# Side-chain changes in a minibinder against phosphoribosyl-AMP cyclohydrolase

Target, phosphoribosyl-AMP cyclohydrolase: MFTKKMVHTALQTWCDNVVKVGRIYAEGGDAQAFSLQVLSDNYDYDNGHVLFKPTQTFGQQTFRPTKEGALSYFVGRNSEFPNDKGFKLKPWVKVWYSKEDFILHNDLAIVQCNVHFIGSDDSHIFVNKSFVFKLCEDGKVRIILHQSSLPYQP

Starting binder: NGSEEFSKAYLGLYKFLRKRGLKETESLLLNALDDIMGDAYKFENFENASEEKFIKVVRQKFSDKSEEFLKLNYKIARKFIEWYKKQQ

Co-folded model of the target and the binder:
């Protein structure tokens, strides 16, 4: 059964991994390898279907149902996705979630929250997120839905 | 002005904590700022929050933290508010 504590752990892990990708990149390390590991371990791309709409995607490549497309969004360097700049390569130095609310149903958690990002250049943005987390048979929590948008500006 | 005001408060708090070596409070206080400002994102909600309200809000997410740590974070929040208002 999916618990409230597991939701907070999953959200915190997501936020921490963004900062870690940025740090690895800034230090000249292999941000692509680490990001691929995250997508393999924390998203369900290898075992099922993942519904992913990143914040900054548009047009024909809006949705990222493959690990390759998601990796490109986060860390770039894939000519099949020419508009991807690597969202995580800002780098972001502080990332946190807030205003979380969720529905727990058996092995699923349906989550909405804000996620805030502060860049090394003192920039700040935040986004509205929806996640669905699944407690998988191996005991690991994986993302099966990730939707992100900029707050609407009326 | 509204959206720029939101970023200003978050950046202000982050910088306030970093400059004072209070990295261990960042997650709790940044979450508290957003959660307590509420749906209208009003800084006055954060400014006017009692210790009891502050602790009630943050305990839901930071239930592993001691009462002492939560009360410390409230005191730091009050110092930030004083500093931030002087920046106006």
């Amino acid at each position: 059964m999916f618990t409230k504590k597991m939701v907070h752990t999953a959200l915190q892990t997501w936020c921490d991994n963004v900062v870690k990708v940025g740090r690895i990149y800034a230090e000249g390390g292999d941000a692509q390898a680490f990001s691929l590991q995250v997508l393999s371990d924390n998203y369900d791309y290898d075992n099922g279907h993942v519904l992913f709409k990143p914040t900054q995607t548009f047009g024909q490549q809006t949705f990222r149902p493959t690990k390759e497309g998601a990796l490109s969004y986060f860390v770039g360097r894939n000519s099949e996705f020419p508009n991807d700049k690597g969202f995580k390569l800002k780098p972001w130095v502080k990332v946190w979630y807030s205003k979380e609310d969720f529905i727990l149903h058996n092995d699923l958690a349906i989550v909405q929250c804000n996620v805030h990002f502060i860049g090394s250049d003192d920039s700040h943005i935040f986004v509205n997120k929806s996640f669905v987390f699944k407690l998988c048979e191996d005991g690991k929590v994986r993302i099966i839905l990730h939707q992100s948008s900029l707050p609407y500006q009326p | 002005n509204g959206s720029e005001e939101f970023s200003k408060a978050y950046l202000g708090l982050y910088k306030f904590l970093r400059k004072r070596g209070l990295k261990e409070t960042e997650s709790l206080l940044l979450n508290a700022l957003d959660d307590i400002m509420g749906d209208a994102y009003k800084f006055e909600n954060f400014e006017n929050a009692s210790e009891e309200k502050f602790i009630k809000v943050v305990r839901q997410k930071f239930s592993d933290k001691s009462e002492e740590f939560l009360k410390l974070n409230y005191k730091i929040a009050r110092k930030f508010i004083e500093w931030y208002k002087k920046q106006q």

All structures and outcomes here are computed predictions, and none has been tested experimentally.

## Round 1: D34E

D34E, in helix 2 of the binder, gives a large predicted gain over the starting design. The aspartate forms hydrogen bonds with target S98 and H116, plus a salt bridge and a backbone hydrogen bond with K99. Glutamate only rests against K99, but it keeps the bonds to S98 and H116 and adds one to target N114. Its extra methylene probably lets the carboxylate reach further into this polar patch. The variant becomes the incumbent, the design on which subsequent changes are made.

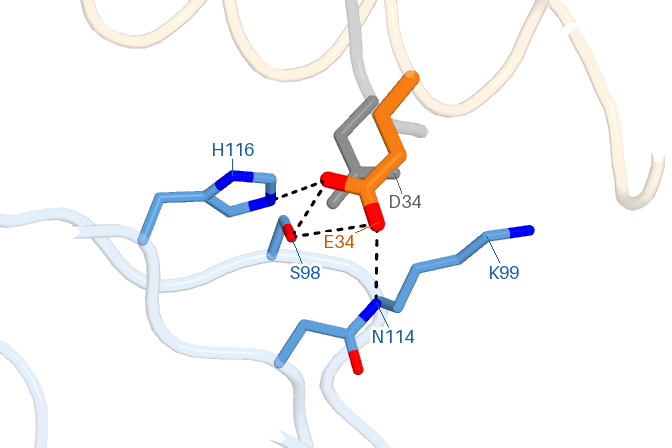
D34E beside target S98, K99, N114 and H116, with the old side chain in gray, the new one in orange and target residues in blue. Dashes in these pictures mark polar contacts in a single prediction; the description keeps to bonds found in a majority of the models.

## Round 2: E34S

With E34S, predicted affinity is lower than for the incumbent. Serine hydrogen-bonds to target W96 and touches H116, but gives up the glutamate's bonds to S98, N114 and H116. It appears too short to span the patch, and E34 stays.

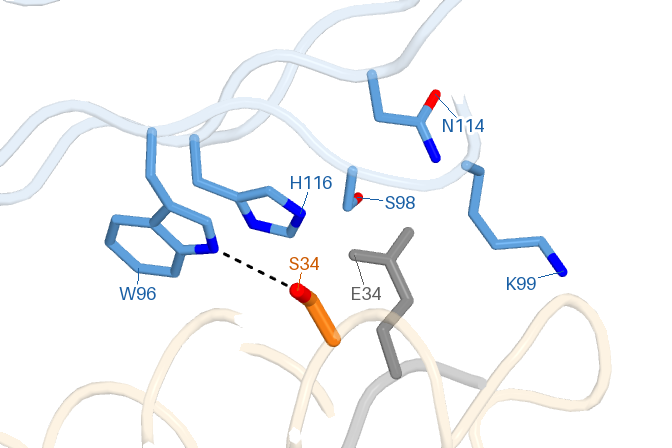
E34S with target W96, S98, K99, N114 and H116.

## Round 3: L11V/L30F

L11V/L30F leaves the modelled interaction about as strong as before. In helix 1, valine retains the leucine's contact with target D122 but loses I118. In helix 2, phenylalanine still lies against target W96 and also reaches K94. The effects may cancel, or both may be small. Neither change is kept.

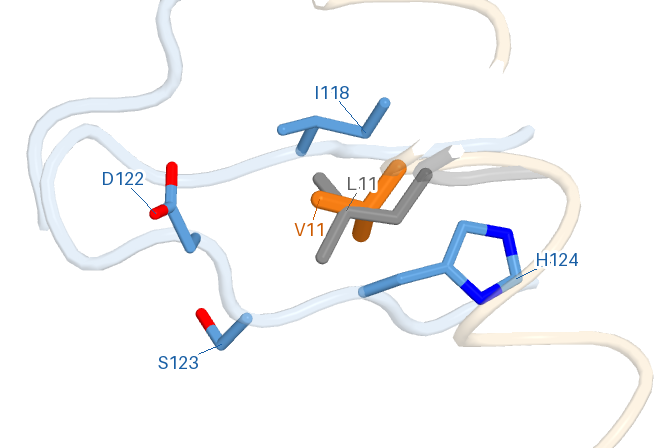
L11V with target I118, D122, S123 and H124.

## Round 4: S3R/S27D

S3R/S27D is superior to the incumbent by the score. Binder S3, in helix 1, only grazes target Q153, whereas arginine lies along that residue and hydrogen-bonds to it and to the backbone of P151. Binder S27, in helix 2, has no steady partner in the incumbent, whereas aspartate forms a salt bridge with target K94. Either the longer reach or the complementary charge could account for the result, and the two are carried forward together.

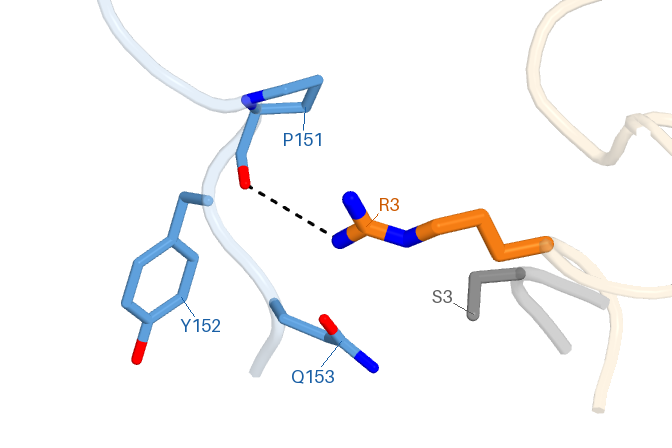
S3R near target P151, Y152 and Q153.

## Round 5: Y10T

The modelled interaction gets stronger with Y10T. The helix 1 tyrosine sits against target W96, H116 and H124, and threonine keeps W96 and H124. Elsewhere, binder F6 now meets target H124, binder K15 settles against target D122, and binder D35 pairs with target K99. A compact side chain may let the helix seat better on these target strands than a bulky ring does. T10 joins the incumbent.

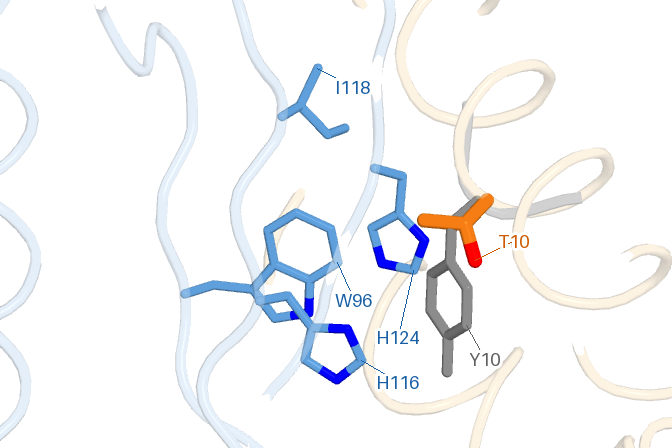
Y10T among target W96, H116, I118 and H124.

## Round 6: E34D

E34D, which restores the starting residue, brings a predicted loss. Aspartate holds the hydrogen bonds to target S98 and H116 and makes a salt bridge with K99, but the bond to N114 disappears. As in round 1, reaching N114 seems to be worth more than pairing with K99. The incumbent keeps E34.

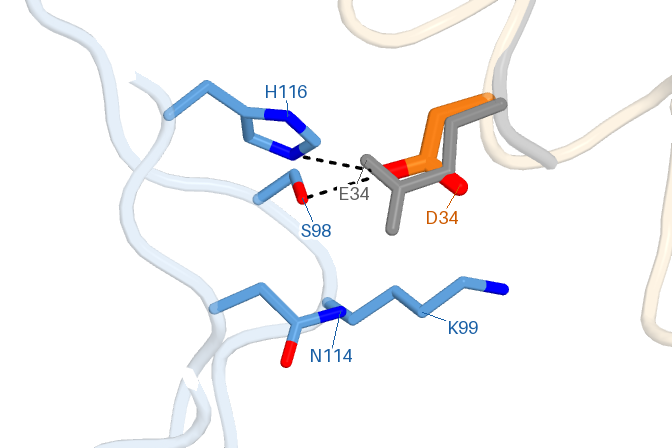
E34D with target S98, K99, N114 and H116.

## Round 7: D35P

D35P is inferior by the score. The aspartate's salt bridge with target K99 gives way to a marginal contact, and binder K15 no longer lies closely against target D122. Proline lacks a backbone amide hydrogen and restricts the chain, so the cost may come from strain in helix 2 more than from the missing charge. The change is discarded.

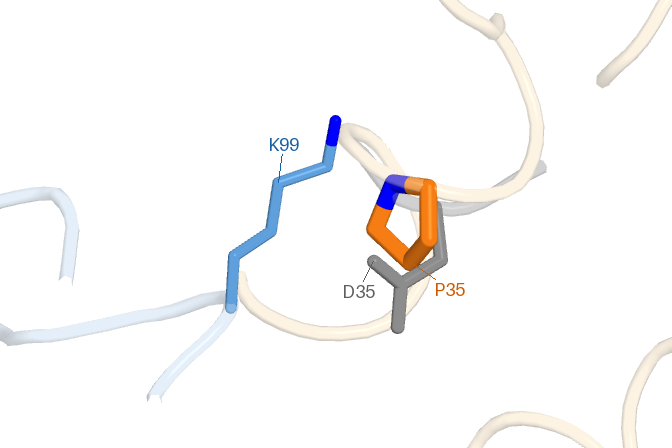
D35P beside target K99.

## Round 8: E34H

Predicted affinity is much lower with E34H. Histidine hydrogen-bonds to target S98 and H116 and presses against K99, N114, H116 and F126, but lacks the glutamate's hydrogen bond to N114. The salt bridge with target K99 also moves from binder D35 to D39. The broader contact of a rigid, mostly neutral ring apparently cannot replace a well-placed carboxylate, and E34 remains.

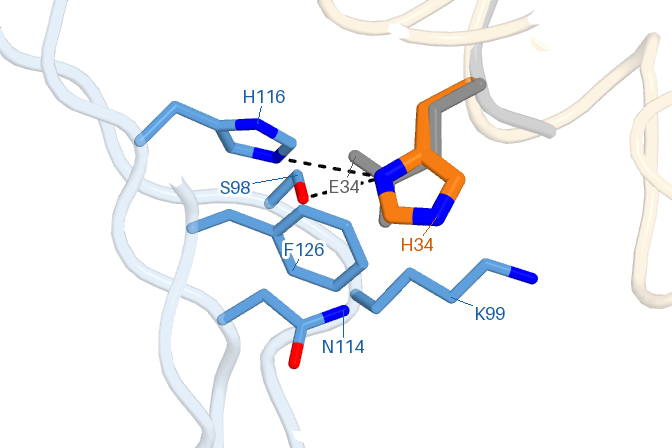
E34H among target S98, K99, N114, H116 and F126.

## Round 9: A9L

A9L makes no appreciable difference to predicted affinity. Neither residue at this helix 1 position has a steady contact with the target. Binder F6 and L11 lose touch with target H124, and binder D35 loses its salt bridge to target K99, all without evident cost. A9 is retained.

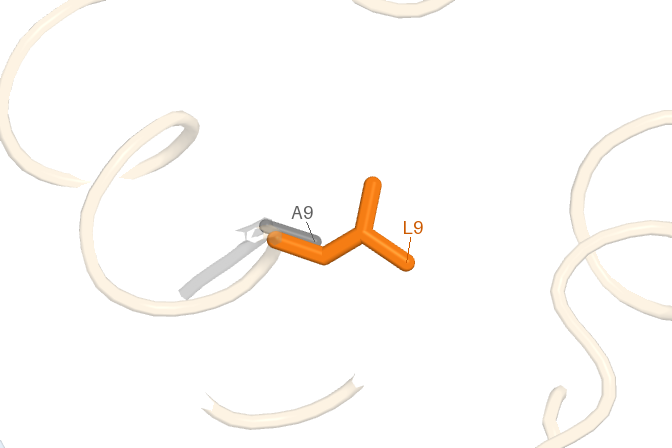
A9L, with no target residue close enough to be drawn.

## Round 10: K15V/N31D

The modelled interaction gets weaker with K15V/N31D. In helix 1, valine gives up the lysine's salt bridge and close contact with target D122. In helix 2, binder N31 hydrogen-bonds to the backbone of target Y97 and touches S98, while aspartate does neither and puts a negative charge near target E100. Both changes are plausible causes, since one removes an attraction and the other replaces a hydrogen-bond donor with a likely repulsion. Neither is adopted.

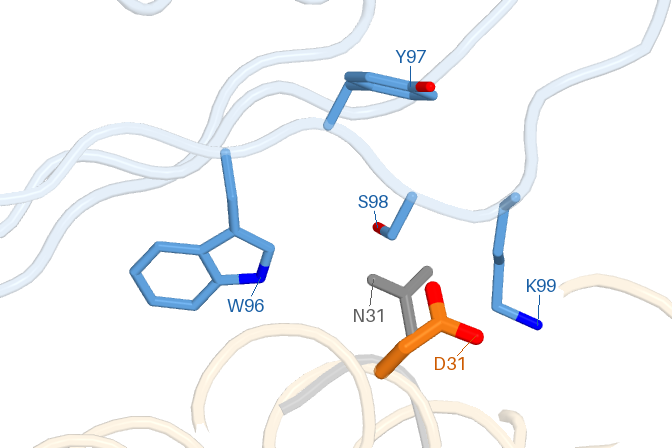
N31D near target W96, Y97, S98 and K99.

## Round 11: R3L/T10G

R3L/T10G, both in helix 1, produces a predicted loss. In the incumbent, binder R3 lies against target F126, P151 and Q153 and hydrogen-bonds to Q153 and the backbone of P151 and Y152. Leucine still touches F126 and Q153 but cannot make those bonds. Glycine loses the threonine's fit against target W96 and H124, only skimming I118 and H124, and the hydrogen bond from binder S7 shifts to the backbone of target H124. Lost polar bonds, lost packing and glycine's low helix propensity could all contribute. R3 and T10 stay.

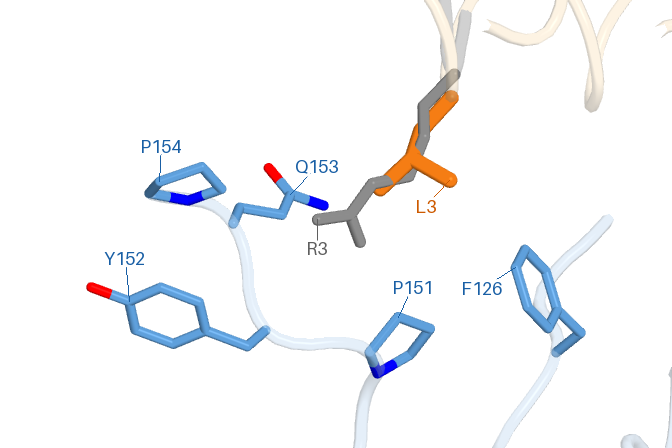
R3L with target F126, P151, Y152, Q153 and P154.

## Round 12: D35N

D35N is about level with the incumbent by the score. Asparagine loses the salt bridge to target K99 and only brushes that residue. The charge pair therefore looks dispensable, which supports a backbone explanation for the proline result in round 7. D35 is left in place.

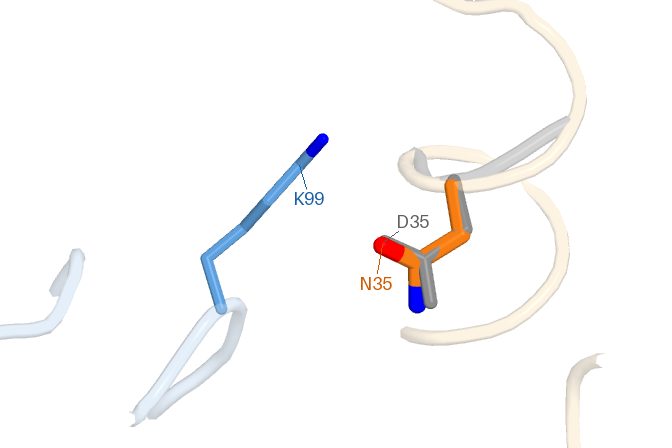
D35N beside target K99.

## Round 13: L72K

Predicted affinity is essentially unchanged by L72K. The position lies in binder helix 5, where neither leucine nor lysine steadily engages the target, so the new charge has no partner across the interface. The incumbent stands.

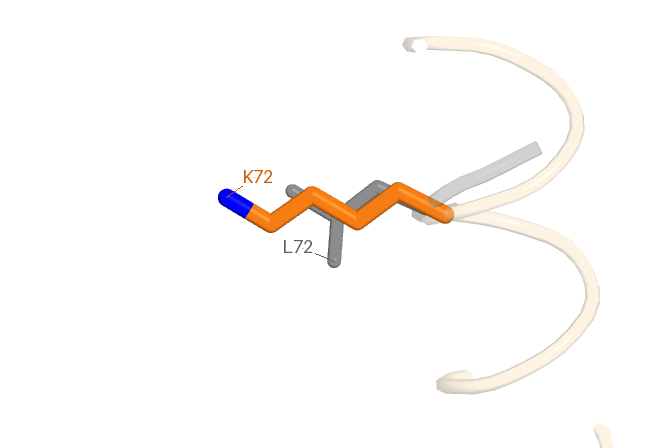
L72K, with no target residue near enough to appear.

## Round 14: N31M

With N31M, the design is inferior by the score. Methionine makes only glancing contact with target W96, Y97 and S98, and the asparagine's hydrogen bond to the Y97 backbone is gone. This single change suggests that the small amide matters in its own right, in agreement with round 10. N31 is kept.

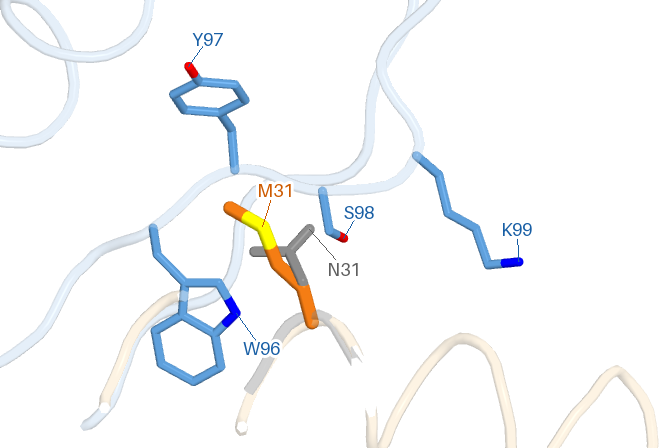
N31M near target W96, Y97, S98 and K99.

## Round 15: K23E

K23E yields neither a predicted gain nor a loss. Although it reverses a charge in helix 2, neither side chain has a lasting contact with the target, which probably explains the tolerance. The change is not carried forward.

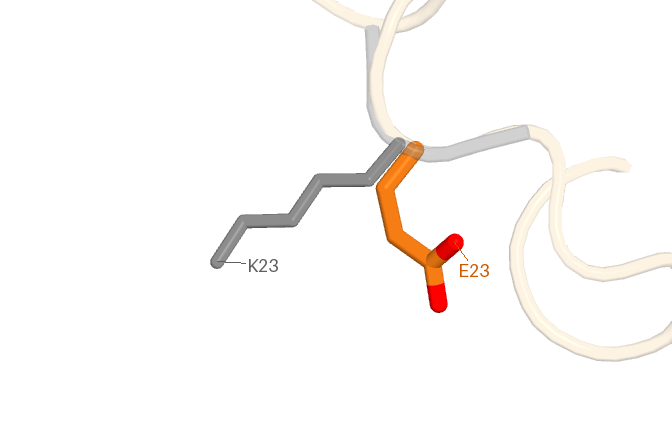
K23E, with no target residue within drawing range.

## Round 16: L30M

The modelled interaction holds steady with L30M. Methionine rests against target W96 as leucine does. Binder R18 comes near the like charge of target K94, and binder K15 loses its snug contact with target D122, with no clear net effect. W96 seems to accept more than one hydrophobic shape, and L30 stays.

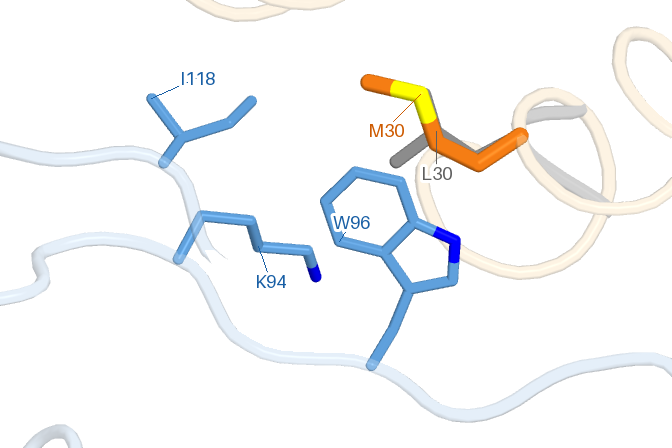
L30M with target K94, W96 and I118.

## Round 17: T25S

T25S is comparable to the incumbent by the score. It removes a methyl group from a helix 2 position that has no stable target contact before or after. T25 is retained.

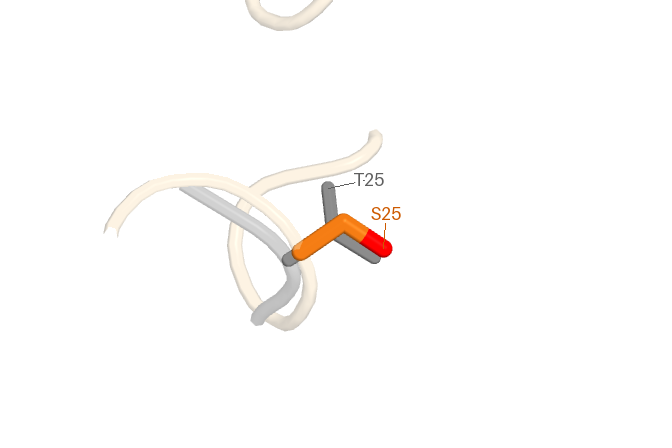
T25S, with no target residue close enough to show.

## Round 18: N31L/E34L

N31L/E34L causes a large predicted loss. The leucines still touch target S98 and K99, respectively, but their side chains cannot hydrogen-bond to the Y97 backbone or to S98, N114 and H116. Binder K61, in helix 4, also loses its hydrogen bond to the target Y97 backbone and its close contact with Y97 and E100. Nonpolar groups probably leave this polar surface unsatisfied, although the share of each change is unresolved. Both are rejected.

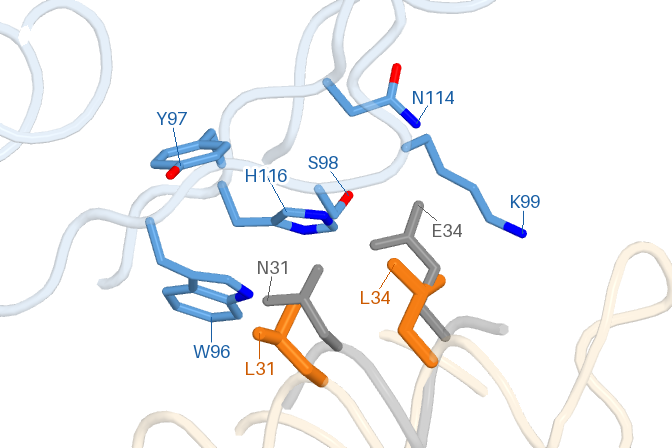
N31L/E34L with target W96, Y97, S98, K99, N114 and H116.

## Final design

The best design overall is the incumbent from round 5, which carries S3R/Y10T/S27D/D34E. Its predicted affinity is much higher than that of the start, and its interface is modelled with confidence.

Final binder: NGREEFSKATLGLYKFLRKRGLKETEDLLLNALEDIMGDAYKFENFENASEEKFIKVVRQKFSDKSEEFLKLNYKIARKFIEWYKKQQ

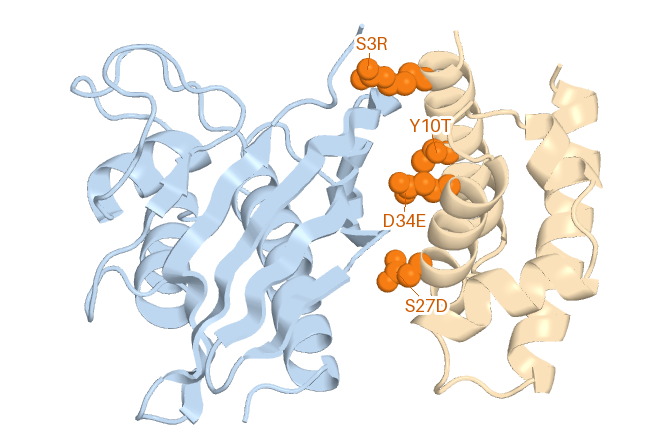
The final complex, with the target in pale blue, the binder in pale orange and side chains that differ from the start as orange spheres.

## What the target favors in a binder

The predictions most clearly favor well-placed hydrogen-bonding groups on binder helix 2. Glutamate at position 34 reaches target S98, N114 and H116 and outperforms aspartate, serine and histidine. Asparagine at position 31 bonds to the target Y97 backbone. Arginine at binder position 3, facing target P151 to Q153, and aspartate at 27, facing target K94, are favored as a pair, with their separate contributions unknown.

At binder position 10, the predictions prefer compact threonine to tyrosine against target W96 and H124. Position 30 accepts leucine or methionine against W96, and phenylalanine at least alongside L11V. Position 35 does not need its charge, and the changes tried at the noncontacting positions 9, 23, 25 and 72 make little difference.

The predictions argue against shorter or ring-bearing residues at binder position 34, methionine at 31, leucines at both, and proline at 35. On the evidence of paired changes only, they also discourage an acid at 31 near target E100, glycine at 10, and nonpolar replacements for binder R3 or K15.